Nanobody design against an Arm DNA-binding domain-containing protein

The target is an Arm DNA-binding domain-containing protein from Bacteroidota.

Target sequence, possibly a single domain: MKTKTSLLFYLKKPKNYQKGPVPIYLRITVESKRAEFITGRECEPGRWNAVAGRVTGAKEAVKSVNVYLGNLEQQLLDNGRDNQKQVSERRS

Starting nanobody, numbered sequentially rather than by an antibody scheme: QVQLQESGGGLVQAGGSLRLSCAASGNTSENSDFGWYRQAPGKEREFVAAIYLESILMYADSVKGRFTISRDNAKNTVYLQMNSLKPEDTAVYYCASDSGEYWGQGTQVTVSS

Structure prediction before any mutation:
């Protein structure tokens, strides 16, 4: 069974935001139902590429954040198949 | 209106295990999402794990492979099994539901070295 899942990474400014890094959130939509999660990473708004859903820059800290976001994305894209519920090969 | 109550925290030596529980009451549904977050003194709240529907699981890199989130819909309870605990896991652990609309009061986890 295929489940249609889409993902969006975005910055969610807290109330009374003035400046500084903003938490990166992940929105998950499954069959028109939506949930949002704090990723535990943050980004200055001027460094955020909203189209790509990634931090801009070449520093190692930026690469580390983008790898982390990519890993979350991959976990969730794999969930749309039967890997999470019925994957006996993962149980060893 | 949803109420969340965490339990299962405590003091444990490094390498040990704890199982946290989050009992949900009120107007929960099968479509509610649940998450575990933690906050150490002087630090910002940090994502730990989330479960949405039965099959969508997500973990922070720092806990992947050591922590497992699960849900028992019959008991309206979400669990966080924490194995191979490290001193850096020391924090107050919070349960949240419905995309962070509802939060519990937290349970303290302290991992001694």
């Amino acid at each position: 069974m295929k489940t249609k899942t889409s993902l969006l990474f975005y910055l969610k400014k807290p109330k009374n935001y003035q400046k500084g890094p903003v938490p990166i959130y992940l929105r998950i939509t499954v069959e028109s139902k939506r949930a949002e999660f704090i990723t535990g990473r943050e980004c200055e708004p001027g460094r955020w590429n909203a189209v790509a859903g990634r931090v801009t820059g070449a520093k190692e800290a930026v690469k580390s954040v983008n790898v982390y976001l990519g890993n979350l994305e991959q976990q969730l894209l794999d969930n749309g198949r039967d890997n999470q519920k019925q994957v006996s090969e993962r149980r060893s | 209106q949803v109420q969340l109550q965490e339990s299962g925290g405590g003091l444990v030596q490094a390498g040990g295990s704890l199982r946290l529980s989050c009992a949900a009451s009120g107007n929960t549904s099968e479509n509610s999402d649940f998450g575990w977050y933690r906050q150490a003194p002087g630090k910002e709240r940090e994502f730990v794990a989330a479960i949405y529907l039965e099959s969508i699981l997500m973990y922070a890199d720092s806990v992947k492979g050591r922590f497992t989130i699960s849900r028992d819909n019959a008991k309206n309870t979400v669990y966080l099994q924490m194995n191979s605990l490290k001193p850096e896991d020391t924090a107050v652990y919070y349960c949240a539901s419905d995309s962070g609309e509802y939060w519990g009061q937290g349970t303290q986890v302290t991992v001694s070295s």

All structures and binding outcomes here are predictions from a modelled interface, not measurements.

Round 1. The binder edits are p.Asn31Asp in CDR1, p.Glu54Arg in CDR2 and p.Ser99Gly in CDR3. Asn31 hydrogen-bonds to target Lys33, Ser99 hydrogen-bonds to the backbone of target Glu36, and Glu54 has no regular partner. The predicted effect is negative. The variant cannot be placed reliably on the target, so its contacts are unknown, but altering two hydrogen-bonding residues together may loosen its hold on that strand.

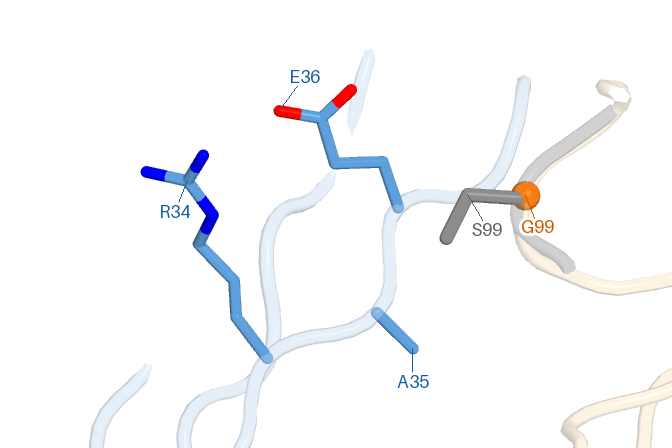
Binder edit p.Ser99Gly is overlaid on the earlier pose, with the old residue gray, the new one orange and target Arg34, Ala35 and Glu36 blue. Dashes in these pictures mark polar contacts in a single prediction; only those that persist from model to model count as bonds in the text.

Round 2. The starting design receives p.Glu54Arg, p.Ser55Val and p.Ser99Gly. In CDR2, Glu54 makes no lasting contact and Ser55 grazes target Asn79, while Ser99 bonds to target Glu36. The variant scores below the start, with no dependable binding mode. Binder Asn31 is intact, so keeping it is not enough to protect this combination.

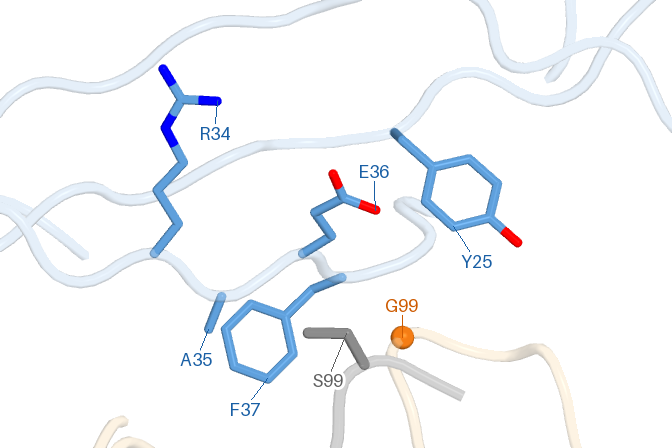
Binder edit p.Ser99Gly appears beside target Tyr25, Glu36 and Phe37.

Round 3. Here p.Glu54Arg is paired with p.Met58Ile, also in CDR2. Unlike the unengaged Glu54, Met58 rests in a hydrophobic patch of target Leu26, Phe37, Leu72 and Leu76. The calculation disfavors the pair and leaves its placement uncertain. A shorter, branched side chain might fit the patch less well in this version of the loop, but the two effects cannot be separated.

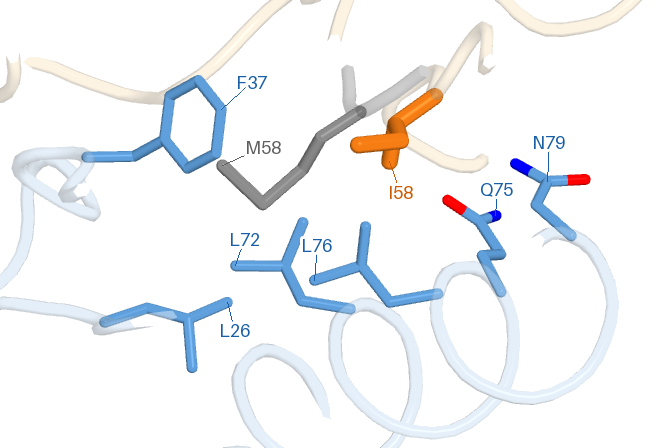
Target Leu26, Phe37, Leu72 and Leu76 are drawn around binder edit p.Met58Ile.

Round 4. The edits p.Asn31Trp and p.Ser55Leu put larger hydrophobic groups in place of Asn31, which bonds to target Lys33, and Ser55, which skims target Asn79. They are predicted to destabilize the complex. No trustworthy arrangement emerges, though losing the polar partner of target Lys33 is one possible cost.

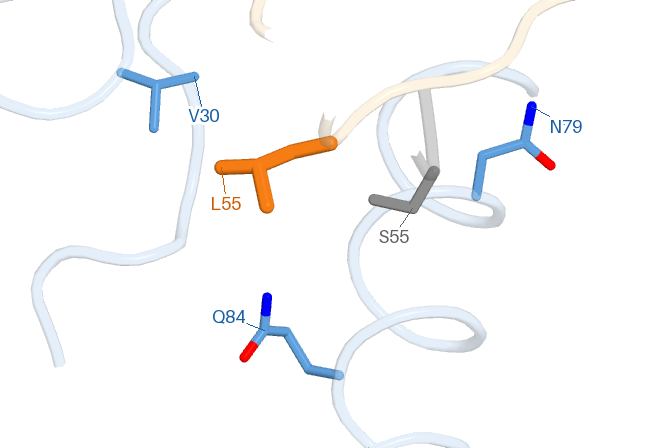
Binder edit p.Ser55Leu is shown with target Val30, Asn79 and Gln84.

Round 5. This round combines p.Glu54Arg, p.Met58Ile and p.Ser99Gly. Glu54 is free, Met58 occupies the target's hydrophobic patch and Ser99 holds the backbone of target Glu36. The result scores below the starting design, and its geometry is unresolved. Disturbing both attachment points may be more than this binder can absorb without a compensating change.

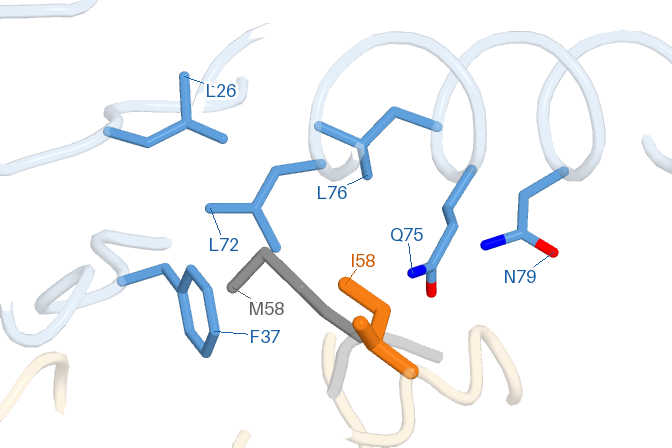
Binder edit p.Met58Ile is seen with target Phe37, Leu72, Gln75 and Leu76.

Round 6. All three edits lie in CDR2: p.Glu54Arg, p.Ser55Val and p.Met58Ile. Of the old residues, only Met58 makes substantial contact, around target Phe37. The predicted effect is negative, again without a credible model of the complex. Adding valine evidently does not rescue the pair from round 3.

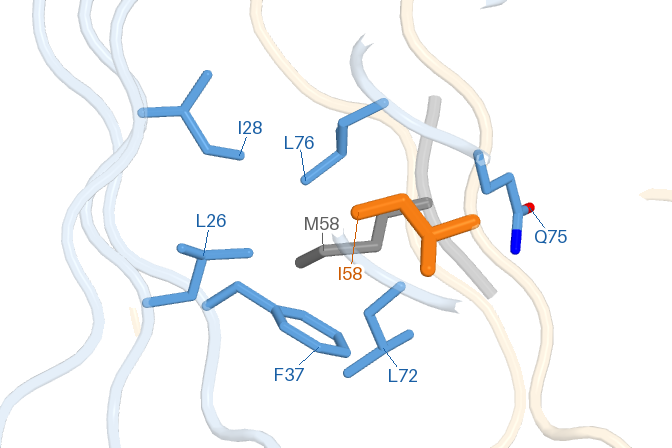
Target Ile28, Phe37, Leu72 and Leu76 accompany binder edit p.Met58Ile.

Round 7. The edits are p.Leu53Met and p.Leu57Asn in CDR2, with p.Ser99His. Leu53 leans on target Val30, Leu57 brushes target Gln75, Leu76 and Asn79, and Ser99 bonds to target Glu36. The set is predicted to be damaging, so the start remains the best design so far. The binder's position is too uncertain for contacts to explain why.

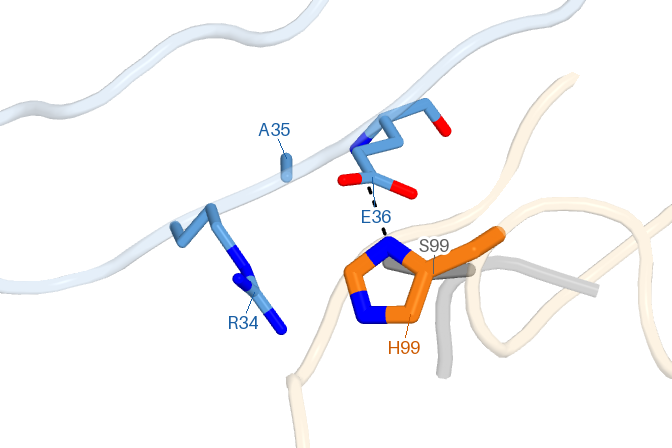
Binder edit p.Ser99His is shown beside target Arg34, Ala35 and Glu36.

Round 8. The CDR2 edit p.Tyr52Leu joins p.Met58Ile and p.Ser99Gly. Tyr52 lies against target Val30 and Ala35, Met58 sits in the hydrophobic patch and Ser99 bonds to target Glu36. The calculation favors this variant, and all three edits are carried forward in the new best design so far. Leu52 contacts target Ala35 and Phe37, Ile58 meets target Phe37, Leu72, Gln75 and Leu76, and Gly99 makes only glancing contact. Binder Phe47 also reaches target Phe37, and binder Leu53 gains target Lys33 and Ala35. In exchange, binder Asn31 releases target Lys33 and binder Asp33 leaves target Phe37. Better nonpolar packing probably outweighs the lost hydrogen bonds. The contrast with round 5 points to Leu52, but that variant also carries Arg54, so the credit is uncertain.

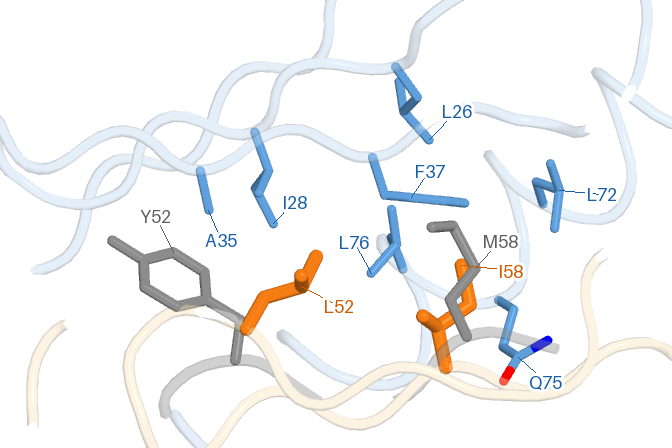
Binder edits p.Met58Ile and p.Tyr52Leu are drawn with target Ala35, Phe37, Leu72 and Leu76.

Round 9. The edits p.Leu52Trp, p.Leu53Asn and p.Ile58Gln replace three aliphatic residues. Leu52 and Ile58 share target Phe37, while Leu53 covers target Val30, Lys33 and Ala35. The variant scores far below the best design so far and has no reliable placement. Polar amides are costly to bury against nonpolar surface, and tryptophan may be too large for position 52.

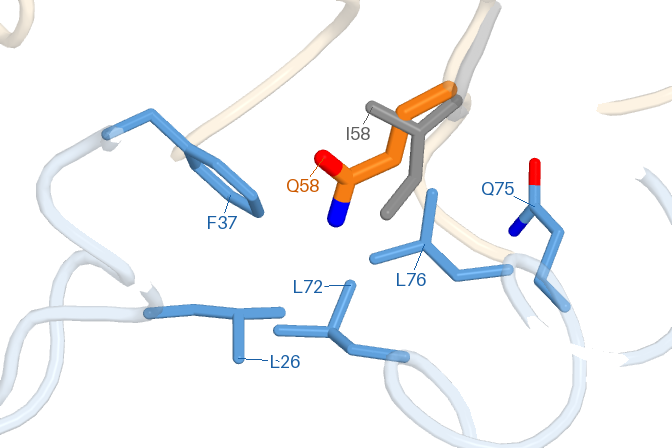
Binder edit p.Ile58Gln is overlaid on the earlier pose near target Leu26, Phe37, Leu72 and Leu76.

Round 10. Two CDR2 neighbours change through p.Ile58Tyr and p.Tyr59Ser. Ile58 fits against target Phe37, Leu72 and Leu76, and the Tyr59 backbone hydrogen-bonds to target Gln75. The predicted effect is strongly negative. With no convincing complex to inspect, one guess is that a ring at 58 crowds the patch; another is that removing the ring at 59 unsettles the binder locally.

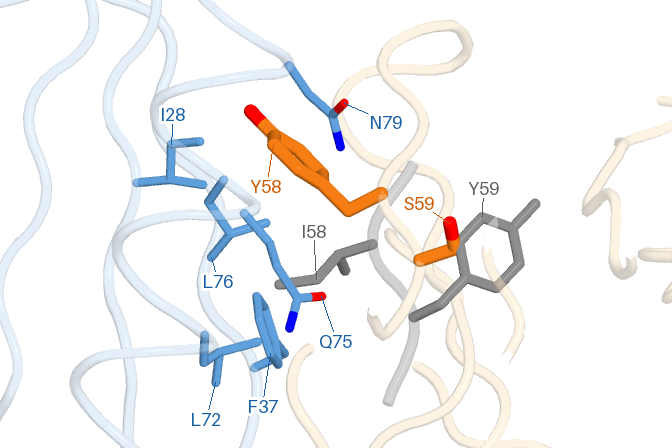
Binder edits p.Ile58Tyr and p.Tyr59Ser appear with target Phe37, Leu72, Gln75 and Leu76.

Round 11. This round makes p.Asp33Ile in CDR1, p.Leu53Tyr and p.Gly99Tyr. Asp33 touches target Ala35, Leu53 spans target Val30, Lys33 and Ala35, and Gly99 just reaches target Tyr25, Glu36 and Phe37. The calculation strongly disfavors the set and settles on no clear orientation. The added rings may prevent close approach to the target's strands.

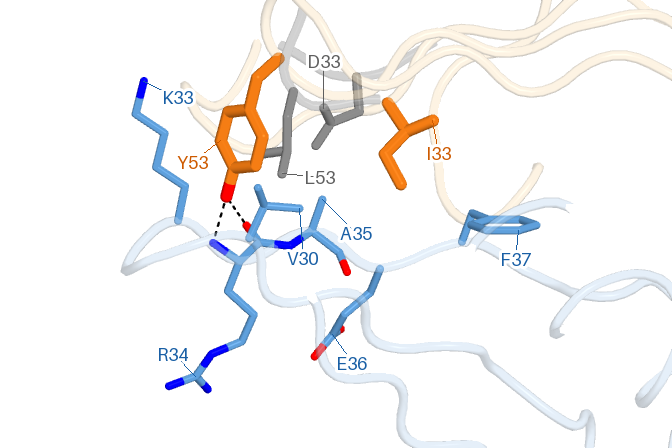
Target Val30, Lys33, Ala35 and Phe37 are shown with binder edits p.Leu53Tyr and p.Asp33Ile.

Round 12. The edits are p.Asp33Tyr, p.Leu57Pro and p.Tyr59Asn. Asp33 contacts target Ala35, and the backbones of Leu57 and Tyr59 bond to target Asn79 and Gln75, respectively. The variant scores below the best design so far. Both backbone bonds survive, Tyr33 meets target Phe37 and binder Leu52 gains target Ile28. However, binder Ile56 loses target Ile28 and binder Lys64 loses target Gln75. These mixed changes offer no clear explanation.

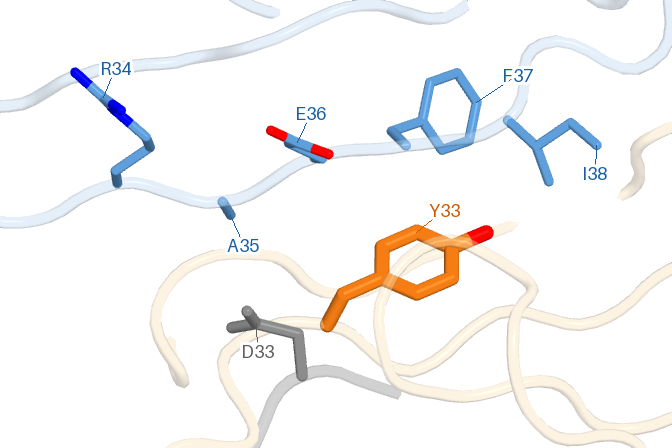
Binder edit p.Asp33Tyr is drawn beside target residues Arg34 through Ile38.

Round 13. The binder takes p.Ser55Leu, p.Ile56Leu and p.Gly99Asn. Ser55 has no consistent partner, its CDR2 neighbour Ile56 rests on target Ile28, and Gly99 lies at the fringe of target Tyr25, Glu36 and Phe37. The edits are predicted to destabilize the complex greatly. The binder shifts, and neither new leucine finds a lasting contact. The Asn99 backbone bonds to target Tyr25 and framework Glu44 forms a salt bridge with target Arg41, but binder Ile58 loses target Leu72 and Gln75, and binder Asp33 loses target Ala35. The new polar contacts apparently cannot repay the lost packing.

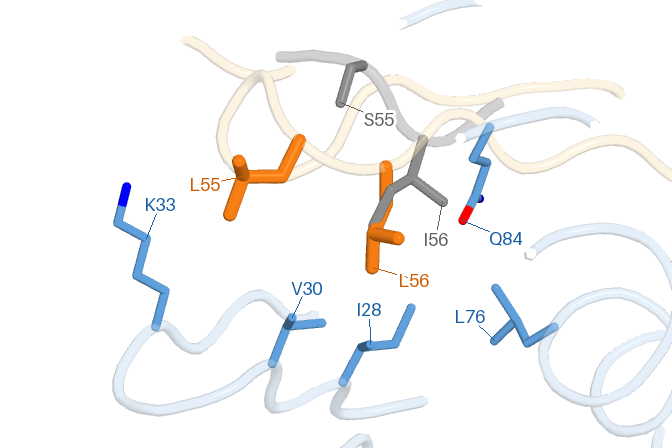
Binder edits p.Ile56Leu and p.Ser55Leu are seen with target Ile28, Val30, Leu76 and Gln84.

Round 14. The edits p.Ser55Lys and p.Ile58Arg introduce positive charges in place of the free Ser55 and of Ile58, which contacts target Phe37, Leu72, Gln75 and Leu76. The pair is predicted to be severely damaging. No binding mode is well supported, but burying arginine's charge in the hydrophobic patch is a likely penalty.

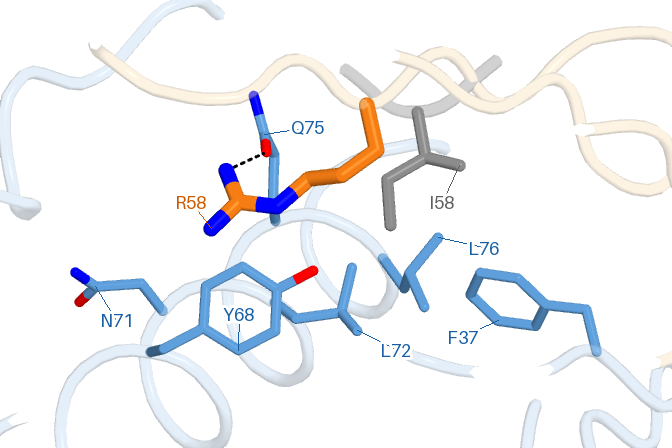
Target Phe37, Leu72, Gln75 and Leu76 are drawn around binder edit p.Ile58Arg.

Round 15. Here p.Asp33Trp accompanies p.Leu52Tyr, a return to the starting residue. Asp33 and Leu52 both touch target Ala35, and Leu52 also touches target Phe37. The variant scores far below the best design so far and cannot be positioned with confidence. Two aromatic rings may compete for space over the same strand, though neither edit is tested alone.

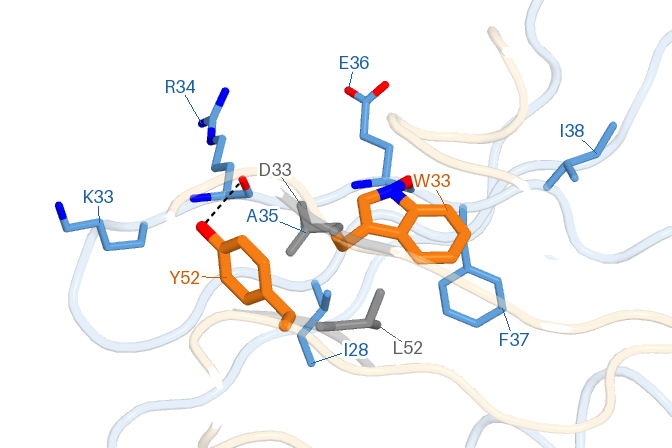
Binder edits p.Leu52Tyr and p.Asp33Trp appear with target Ile28, Ala35 and Phe37.

Round 16. The edits are p.Glu54Arg and p.Ser55Val, at positions where neither old residue keeps contact with the target. The predicted effect is positive, and both are carried forward. Val55 nestles against target Gln86, Val87 and Arg90, and Arg54 lies against target Arg90 despite their like charges. Binder Leu53 gains target Val87 and binder Ile56 gains target Asn83. Meanwhile, binder Leu57 loses its bond to target Asn79, and binder Ile58 and Lys64 leave target Gln75. Wider packing along this helical surface is a likelier explanation than charge attraction. The same pair belongs to the disfavored variants of rounds 2 and 6, so its value seems to depend on context, perhaps on Leu52.

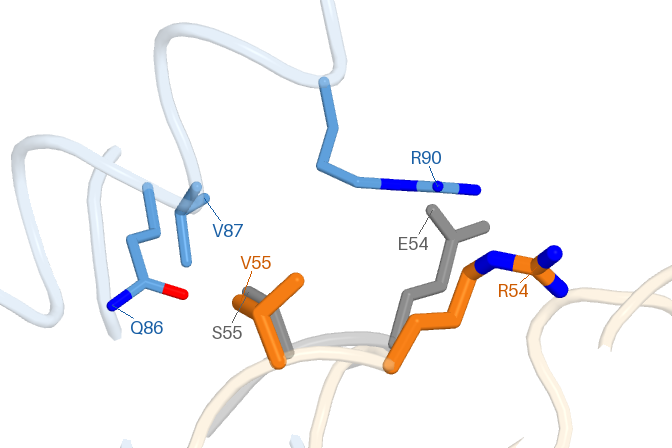
Binder edits p.Ser55Val and p.Glu54Arg are shown with target Gln86, Val87 and Arg90.

Round 17. The edits are p.Leu52Ile, p.Leu53Glu and, in CDR3, p.Gly100Leu. Leu52 contacts target Ala35 and Phe37, Leu53 contacts target Val30, Lys33, Ala35 and Val87, and Gly100 grazes target Ile38. The calculation strongly disfavors the set and gives no dependable structure. Glutamate may suit these largely nonpolar surroundings poorly despite the nearby lysine, although altered branching at 52 or bulk at 100 could also contribute.

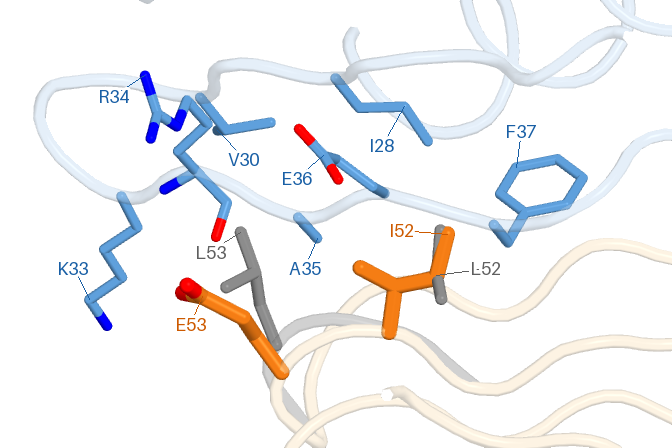
Binder edits p.Leu53Glu and p.Leu52Ile are drawn with target Val30, Lys33, Ala35 and Phe37.

The best design overall comes from round 16 and carries p.Tyr52Leu, p.Glu54Arg, p.Ser55Val, p.Met58Ile and p.Ser99Gly. Its predicted binding is far better than that of the start, and its interface is modelled with moderate confidence.

Final sequence: QVQLQESGGGLVQAGGSLRLSCAASGNTSENSDFGWYRQAPGKEREFVAAILLRVILIYADSVKGRFTISRDNAKNTVYLQMNSLKPEDTAVYYCASDGGEYWGQGTQVTVSS

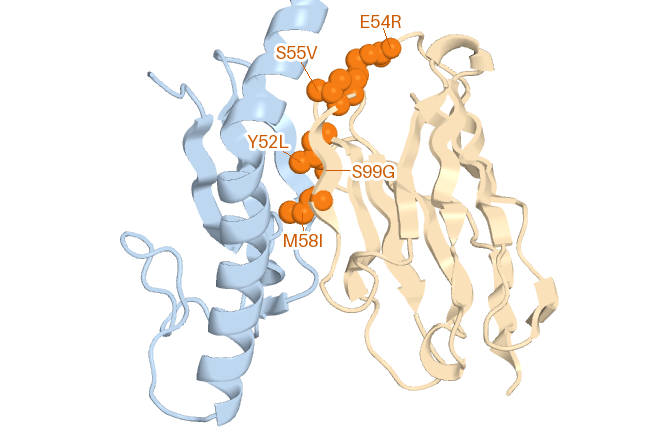
The whole final complex shows the target in pale blue and the binder in pale orange, with side chains that differ from the start as orange spheres.

Against this target, the predictions favor an interface carried by medium-sized aliphatic side chains in CDR2. Binder Leu52 and Ile58, helped by framework Phe47, cover the patch of target Ala35, Phe37, Leu72 and Leu76. Binder Leu53 and Ile56 link target strand residues Val30 and Ile28 to helical Val87, and binder Val55 extends the packing to target Arg90. Arginine is accepted at binder position 54, with no evidence that its charge helps.

Hydrogen bonds complete the modelled interface. Framework Tyr37 bonds to the backbone of target Ile38, and framework Asp61 to target Asn71. The backbones of binder Tyr59 and Gly99 bond to target Gln75 and Tyr25, respectively.

The predictions disfavor combinations that put polar or charged side chains at binder positions 53 or 58, introduce aromatic rings at 33, 52, 53 or 58, or enlarge 99 or 100. Every round changes several residues, so these preferences are inferences from combinations. They favor preserving the packing around target Phe37 and extending outward from it.